# Shaping a nanobody against an ArsR regulatory protein

The surface this nanobody covers lies where helices, strands and connecting loops meet on an ArsR regulatory protein from Burkholderiales. It mixes leucine and phenylalanine side chains with charged aspartate and arginine groups. Every structure and binding outcome here is a computer prediction, and none comes from an experiment.

Target sequence: MEHATTQTASPRARPGAARAQRLQGSAGDLAVRVLKAMAHHERLVILCLLMDGELCVRDLERGVGMRQAALSQQLARLRAEDIVEADRQGRFMLYRIKTPQILAVVRALCSELAD

Starting nanobody (VHH): QVQLQESGGGLVQAGGSLRLSCAASGSTSRIFVMGWYRQAPGKEREFVAGISRFGTTEYADSVKGRFTISRDNAKNTVYLQMNSLKPEDTAVYYCAVALKNASGYLYISLDDADYWGQGTQVTVSS

A model of the two together, with the target as the first chain:
């Protein structure tokens, strides 16, 4: 019995039409949710600060220039949308960007816009 | 490559004060945490104080309320103001930097420090 298996090459980047079709499903729903969460001046700054690693709340307050209550509201929104996550290390509550995919978007925006 | 230069050590009587400085030079843009450690004769090197790029601080319990760490990001310099010095504070004091937080956020373990200074002697006489 001859077994002819043709492996579909998975190019590093898919053609634009194939990508557009994929974005009509759950990947597109995620992308839109991320963009909506980032469409806020203060949340964008928070994410730019986090692109280099996790930060405690106090460092985020100082880096963004927000009072704790206002910062907590924005962090809660980012956490609810699964853009950031938080955990405790010792006496610090540390925030970080949740996934490499989100980090890539944030890094691209911050590099292009902050230059 | 980061180079660290400590200064400000010396001999002081108990109850006195000293201010240590540590200037970082070289590729300093990635420095996240700067801190101070000390090593007394016959003892292990121990954490004294650390400060993040944004000014959050941490202190060893033995120095809380007596020592103050501060940082001038424009000069890439960290300071340790040491008040109410005790003979037990006698040690070589080392500056250390970490390019990102590791364990404990501001606590730089010996394995987490990316660069160390040469050390400066602080001697507190009775």
């Amino acid at each position: 019995m001859e077994h002819a298996t043709t492996q579909t090459a998975s190019p590093r980047a898919r053609p634009g039409a194939a990508r557009a079709q994929r974005l009509q499903g759950s990947a597109g729903d995620l992308a839109v949710r991320v963009l909506k969460a980032m469409a806020h001046h203060e949340r964008l700054v928070i994410l730019c600060l986090l692109m280099d690693g996790e930060l405690c709340v106090r460092d985020l307050e100082r880096g963004v220039g927000m009072r704790q209550a206002a910062l907590s509201q924005q962090l809660a929104r980012l956490r609810a949308e699964d853009i950031v996550e938080a955990d405790r290390q010792g006496r610090f509550m540390l925030y970080r960007i949740k996934t490499p995919q989100i980090l890539a978007v944030v890094r691209a925006l911050c590099s292009e816009l902050a230059d | 490559q980061v180079q660290l230069q400590e200064s400000g050590g010396g001999l002081v009587q108990a109850g006195g004060s000293l201010r240590l400085s540590c200037a970082a030079s070289g590729s300093t843009s990635r420095i996240f945490v700067m801190g101070w450690y000390r090593q007394a004769p016959g003892k292990e090197r121990e954490f004294v104080a650390g400060i993040s790029r944004f000014g959050t601080t941490e202190y060893a319990d033995s120095v809380k309320g007596r020592f103050t760490i501060s940082r001038d990001n424009a000069k890439n310099t960290v300071y340790l103001q040491m008040n109410s010095l005790k003979p037990e504070d006698t040690a070589v004091y080392y500056c250390a930097v970490a390019l990102k937080n590791a364990s404990g956020y501001l606590y730089i373990s010996l394995d987490d420090a990316d660069y160390w200074g040469q050390g400066t002697q602080v001697t507190v006489s009775s």

Residues are numbered sequentially along each chain, without an antibody numbering scheme.

At the start, the binder's CDR2 loop hydrogen bonds to target Asp59 through Ser52 and Thr56, while its Phe54 lies against target Leu49, Leu55, Asp59, Arg62 and Gly63. Phe32 of CDR1 meets target Leu55, and Tyr105 and Leu106 of CDR3 rest on target Phe92. Each candidate is made from, and compared with, the best design so far, called the parent.

## Candidate 1: A102G and D112N

The CDR3 replacements A102G and D112N are computed to be favorable, and the candidate becomes the parent. Neither position holds a lasting contact with the target, before or after. The difference appears nearby, where binder Tyr107 takes over from Tyr105 against target Leu55 and Cys56, including a hydrogen bond to the Cys56 backbone.

Glycine allows more backbone conformations, and asparagine removes a negative charge. Either might help the loop settle differently, but their effects cannot be separated.

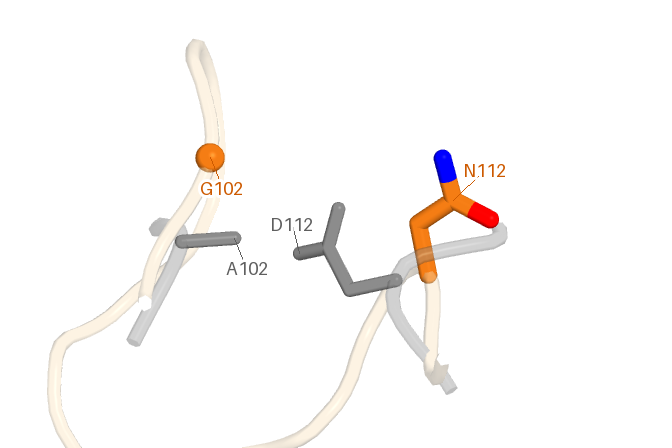
A102G and D112N, with old side chains gray and new ones orange; target residues, blue in close-ups, are too distant to appear here. Each close-up shows one of several predicted models, with close polar atoms joined by dashes; only those that persist from model to model count as bonds in the text.

## Candidate 2: I108R, S109R and D111S

Together, I108R, S109R and D111S are computed to be favorable, and all are carried forward. Binder Ile108 touches target Phe92, whereas the new Arg108 lies against target Gln89. Binder positions 109 and 111 still have no stable partner.

Elsewhere, binder Lys100 gains a salt bridge to target Asp52, the binder Gly104 backbone bonds to target Glu54, and Tyr105 reclaims target Leu55 from Tyr107. Binder Glu58 loses its salt bridge to target Arg91. A more positive CDR3 plausibly suits the acidic Asp52 and Glu54, though no single replacement can take the credit.

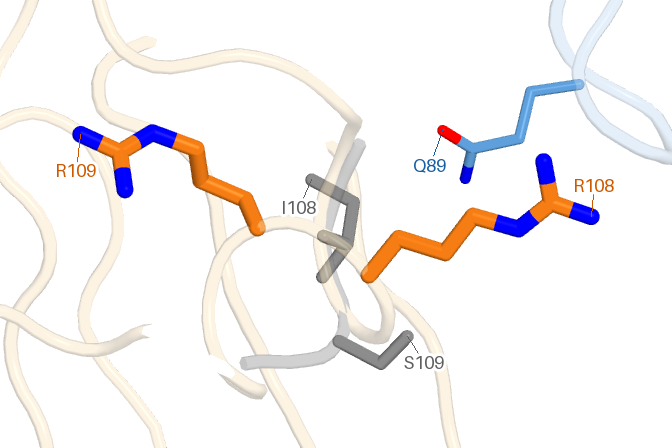
I108R and S109R with target Gln89, the old binder overlaid on the new pose.

## Candidate 3: F32W, Y105R and L106N

The combination F32W, Y105R and L106N is computed to be strongly unfavorable, so the parent stays. The candidate has no reliable placement on the target, leaving only the old contacts to interpret.

In the parent, binder Phe32 touches target Leu55 and binder Leu106 touches target Phe92. Binder Tyr105 sits among target Leu55, Cys56, Phe92 and Leu94 and hydrogen bonds to target Asp59. Charged or polar side chains may suit this largely nonpolar patch poorly, and tryptophan may crowd its neighbors.

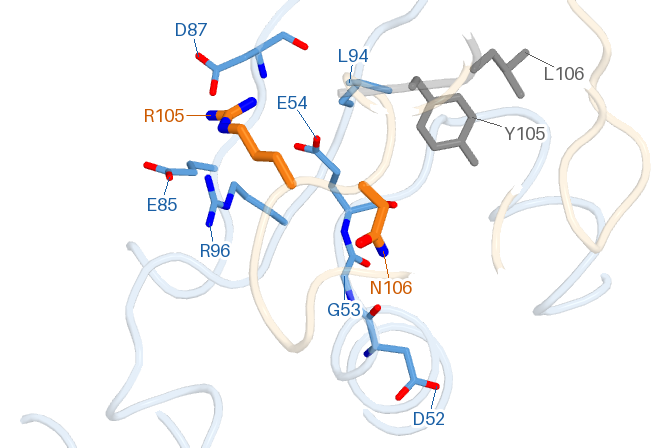
Y105R and L106N laid onto the parent's pose, with target residues including Asp52, Glu54, Leu94 and Arg96.

## Candidate 4: N101H and S103A

With N101H and S103A, the result is computed to be highly unfavorable, and neither is kept. Binder Asn101 makes a backbone-to-backbone hydrogen bond with target Asp52. His101 lies against target Asp52, Gly53 and Leu55 but lacks that bond. Binder Ser103 only grazes target Glu54, and Ala103 has no lasting contact.

The binder also loses the Lys100 salt bridge and the backbone bonds from Gly104 and Tyr105 to target Glu54 and Gln89. This suggests a disturbed CDR3, for which the restored salt bridge from binder Glu58 does not compensate.

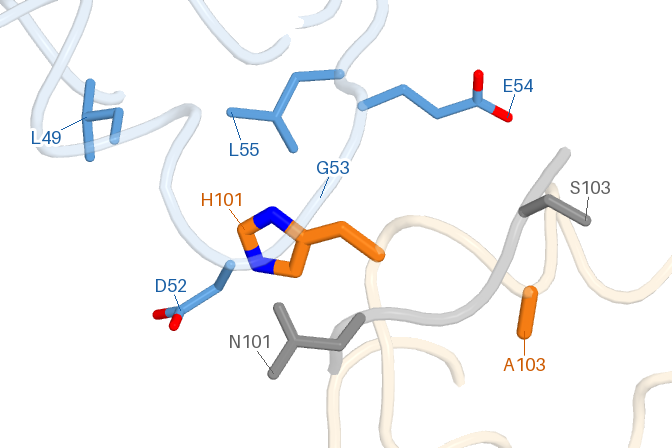
N101H and S103A near target Asp52, Gly53, Glu54 and Leu55, the old binder overlaid on the new pose.

## Candidate 5: S52G, G55T and S103I

Introducing S52G, G55T and S103I is computed to be very unfavorable. No dependable complex emerges, and the parent is retained.

Glycine at binder position 52 removes the hydroxyl that bonds to target Asp59. Binder Gly55 and Ser103 make only glancing contact in the parent, but branched side chains there could restrict their loops. Any of these effects might contribute.

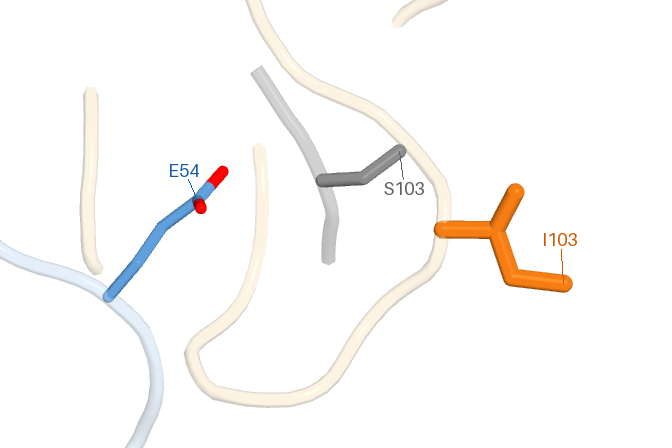
S103I beside target Glu54, laid onto the parent's pose.

## Candidate 6: T56V and S103A

The pair T56V and S103A is computed to be strongly unfavorable and is dropped. Its position on the target is uncertain.

In the parent, binder Thr56 hydrogen bonds to target Asp59 and Arg62 while touching target Phe92. Valine has nearly the same shape but puts a methyl group in place of the hydroxyl, which probably deprives those charged residues of a partner. The accompanying S103A prevents a firm assignment of cause.

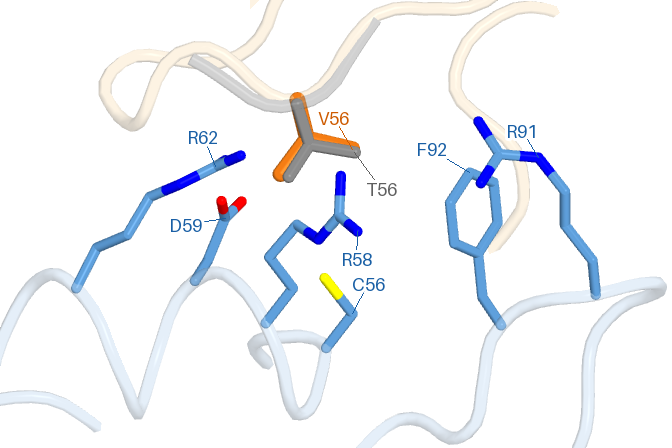
T56V laid onto the parent's pose, with target residues including Asp59, Arg62 and Phe92.

## Candidate 7: F54P and Y105R

F54P with Y105R is computed to be unfavorable by a wide margin. The parent stands, and no trustworthy arrangement is predicted for the candidate.

Both replacements remove binder rings that touch target Leu55. Proline also constrains the CDR2 backbone where Phe54 bonds to target Arg62, and arginine is unlikely to reproduce the tyrosine's fit against target Phe92 and Leu94.

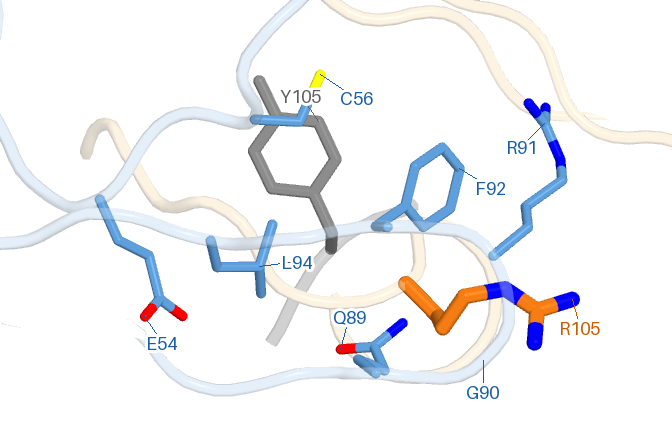
Y105R laid onto the parent's pose, with target residues including Cys56, Gln89, Phe92 and Leu94.

## Candidate 8: G55T and Y105H

The candidate carrying G55T and Y105H is computed to be highly unfavorable and is set aside. Binder Thr55 hydrogen bonds to target Arg62 through both backbone and side chain, where glycine makes little contact. Binder His105, however, keeps only target Phe92 from the tyrosine's broad set of partners.

The binder shifts, and its Lys100 and Gly104 lose their links to target Asp52 and Glu54. New local hydrogen bonds can therefore accompany a poorer predicted interface overall.

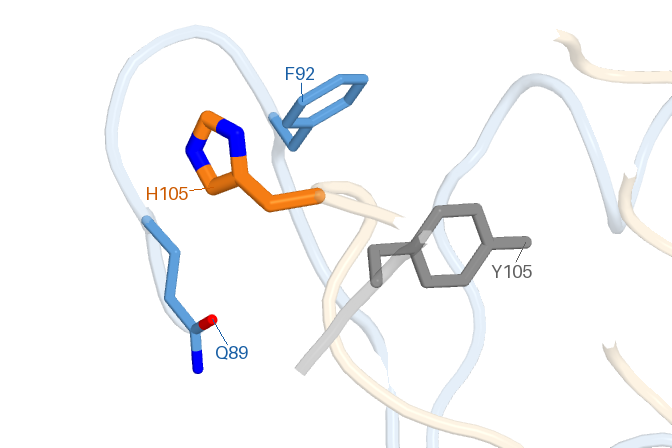
Y105H with target Gln89 and Phe92, the old binder overlaid on the new pose.

## Candidate 9: F32I, T56V and E58F

As a group, F32I, T56V and E58F are computed to be very unfavorable, leaving the parent in place. The candidate cannot be positioned with confidence.

The binder gives up the Phe32 ring beside target Leu55 and the Thr56 hydroxyl beside target Asp59 and Arg62. Its Glu58 only brushes target Arg91 and Phe92 in the parent, so the old contacts say little about a phenylalanine there.

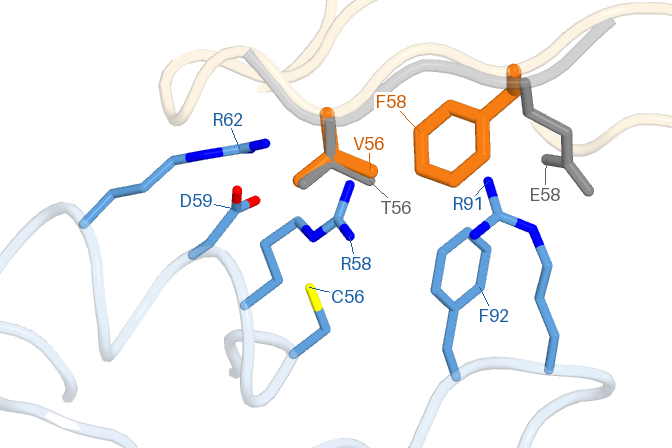
T56V and E58F laid onto the parent's pose, with target residues including Asp59, Arg62, Arg91 and Phe92.

## Candidate 10: T56E and Y105Q

Combining T56E and Y105Q is computed to be strongly unfavorable. It yields no convincing complex and is not kept.

Glutamate at binder position 56 would bring a longer, negative side chain close to target Asp59, which may repel it despite the nearby target Arg62. Glutamine at binder position 105 can hydrogen bond but offers no ring to the nonpolar patch.

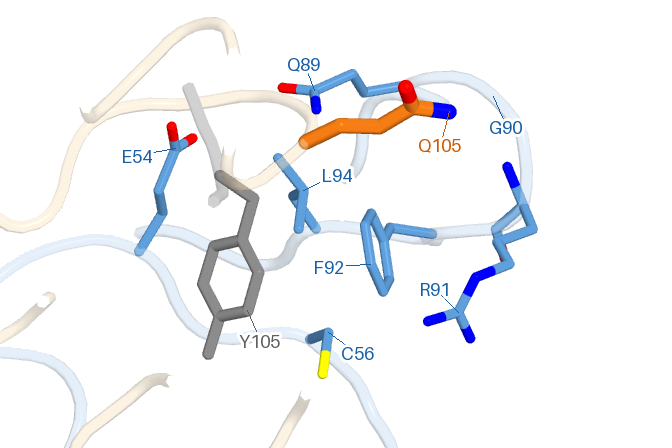
Y105Q laid onto the parent's pose, with target residues including Cys56, Gln89, Phe92 and Leu94.

## Candidate 11: N101R and R108K

The pair N101R and R108K is computed to be favorable and gives the new parent. Binder Arg101 preserves the backbone bond to target Asp52, and now rests against target Arg107 instead of Asp52. This brings like charges together, so that contact alone does not readily explain the gain. Binder Lys108 touches target Gln89 just as arginine does.

Meanwhile, binder Arg53 gains a salt bridge to target Asp52, and binder Phe32 reaches target Asp52 and Gly53. Fuller engagement of this region may outweigh both the repulsion and the loss of the bond from binder Tyr105 to the target Cys56 backbone.

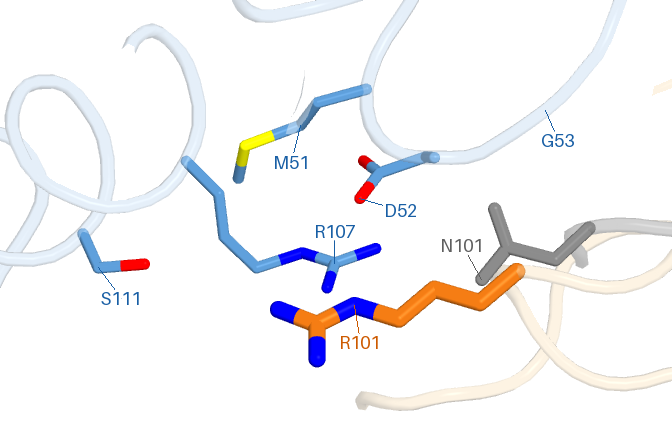
N101R with target Met51, Asp52, Gly53, Arg107 and Ser111.

## Candidate 12: F54W and Y107H

Making F54W and Y107H is computed to be highly unfavorable, and the parent is unchanged. The candidate's placement is unresolved.

Binder Phe54 fits between target Leu49 and Leu55 and the helix bearing target Asp59, Arg62 and Gly63. Tryptophan may be too large for that space. Binder Tyr107 only skims target Gln89, although histidine there could affect the shape of CDR3.

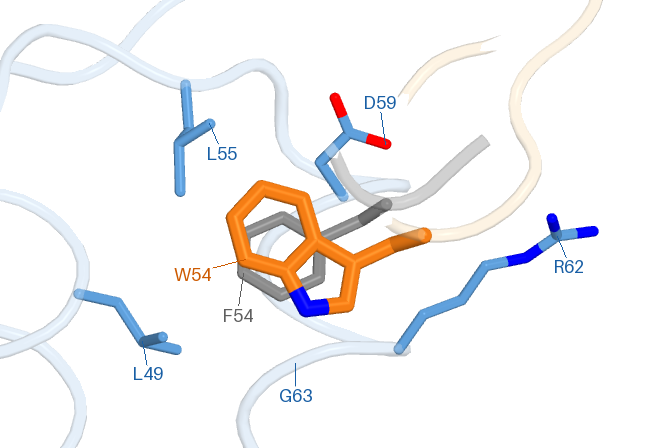
F54W among target Leu49, Leu55, Asp59, Arg62 and Gly63.

## Candidate 13: G55Q and R101Q

G55Q and R101Q together are computed to be very unfavorable, and both are discarded. Binder Gln55 retains the backbone bond to target Arg62. Binder Gln101 bonds to the backbones of target Leu49 and Gly53 and touches target Asp52 and Leu55, but loses the backbone pairing with Asp52.

The binder moves, its Phe32 leaving target Asp52 and Gly53 and its Phe54 losing the bond to target Arg62. New contacts, including a salt bridge from binder Arg30 to target Asp52, apparently cannot make up the difference.

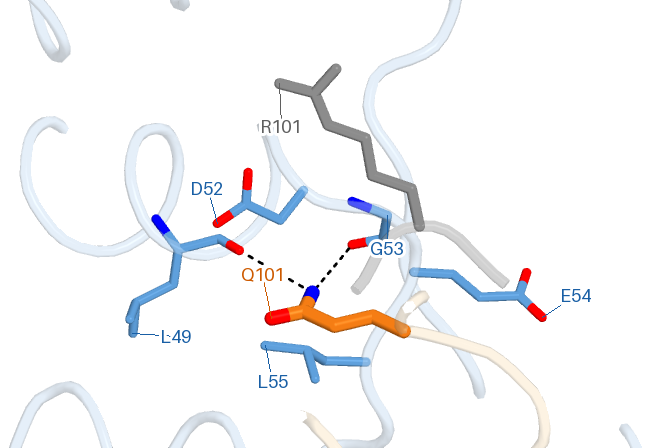
R101Q near target Leu49, Asp52, Gly53 and Leu55, the old binder overlaid on the new pose.

## Candidate 14: F32R and K100R

For F32R with K100R, the outcome is computed to be strongly unfavorable. No reliable binding geometry is found, and the parent remains.

Binder Phe32 covers target Asp52, Gly53 and Leu55, while binder Lys100 pairs with Asp52. Arginines might seem attractive near this acid, but the lost ring or the bulkier charged group may spoil the fit.

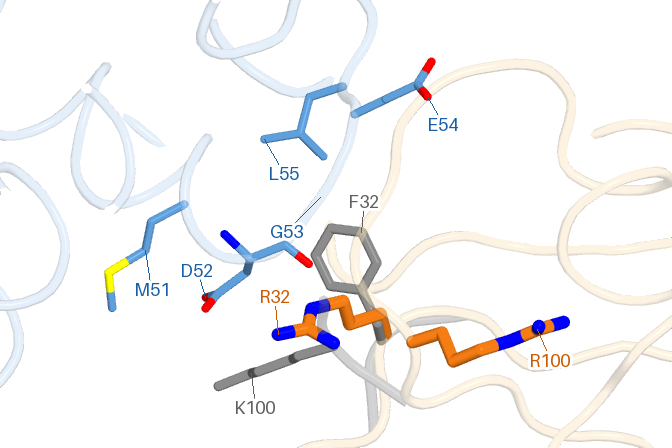
F32R and K100R laid onto the parent's pose, beside target Met51 through Leu55.

## Candidate 15: F32N and T56V

The replacements F32N and T56V are computed to be unfavorable by a large margin and are not adopted. The predicted complex is too uncertain to inspect.

Asparagine offers less nonpolar surface to target Leu55, and valine's side chain cannot hydrogen bond to target Asp59 or Arg62. The repeated poor results with T56V suggest that the hydroxyl matters, although that replacement is never tested alone.

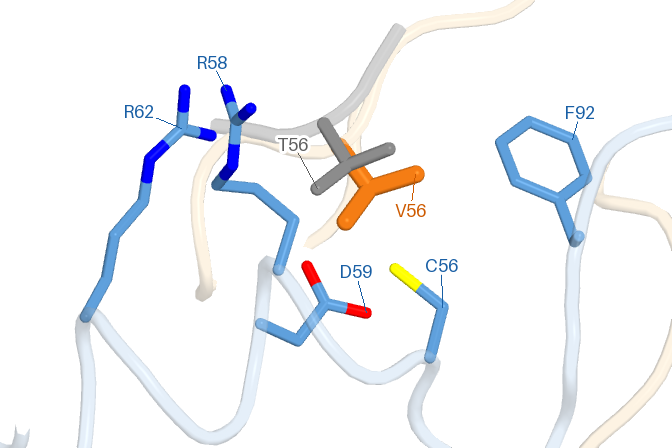
T56V laid onto the parent's pose, with target Cys56, Arg58, Asp59, Arg62 and Phe92.

## Candidate 16: S52P, R53Y and T57K

Altering CDR2 with S52P, R53Y and T57K is computed to be highly unfavorable. The candidate has no well-defined placement, and the parent is kept.

Proline removes the binder hydroxyl that meets target Asp59, and tyrosine removes the charge that pairs with target Asp52. Binder Thr57 bonds to target Arg91 through its backbone, which lysine could also do, though its positive charge may be unwelcome there.

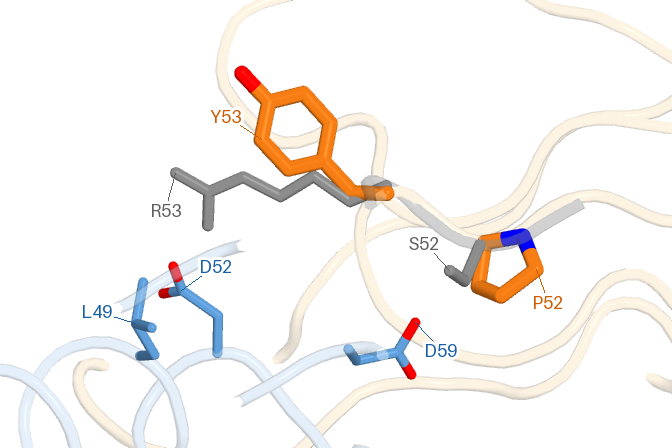
R53Y and S52P laid onto the parent's pose, with target Leu49, Asp52 and Asp59.

## The resulting design

Candidate 11 is the best overall and is computed to be far more favorable than the start. It carries A102G, D112N, S109R, D111S, N101R and I108K, the last by way of arginine. All lie in CDR3.

Final sequence: QVQLQESGGGLVQAGGSLRLSCAASGSTSRIFVMGWYRQAPGKEREFVAGISRFGTTEYADSVKGRFTISRDNAKNTVYLQMNSLKPEDTAVYYCAVALKRGSGYLYKRLSNADYWGQGTQVTVSS

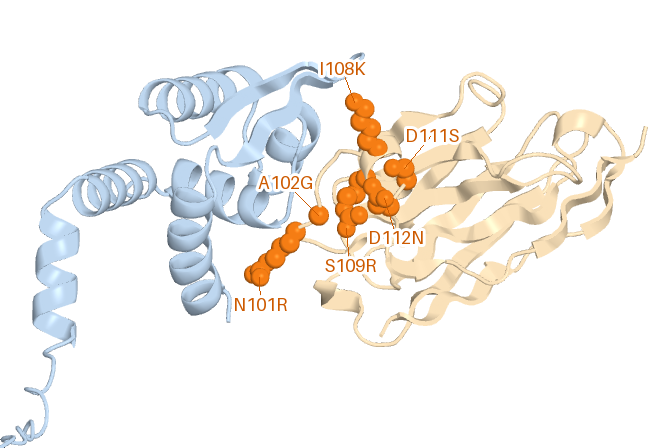
The whole final complex, with the target pale blue, the binder pale orange and side chains that differ from the start as orange spheres.

## What this target wants from a binder

The predictions favor keeping the binder's aromatic framework of contacts: Phe32 over target Gly53 and Leu55, Phe54 between target Leu49 and Arg62, and Tyr105 against target Phe92 and Leu94. They also favor small hydroxyl side chains at binder positions 52 and 56, which join Tyr105 in bonding to target Asp59.

Around target Asp52, the favored binder supplies positive charges from Arg53 and Lys100 and a backbone bond from position 101, which asparagine and arginine maintain but histidine and glutamine do not. Room for predicted improvement lies in CDR3 around an unchanged Tyr105, with fewer acidic and more basic residues.

The predictions argue against replacing those aromatic rings, removing the CDR2 hydroxyls, adding a side chain at binder Gly55 or introducing proline at binder positions 52 and 54. Because every candidate combines replacements, these preferences for individual positions remain inferences.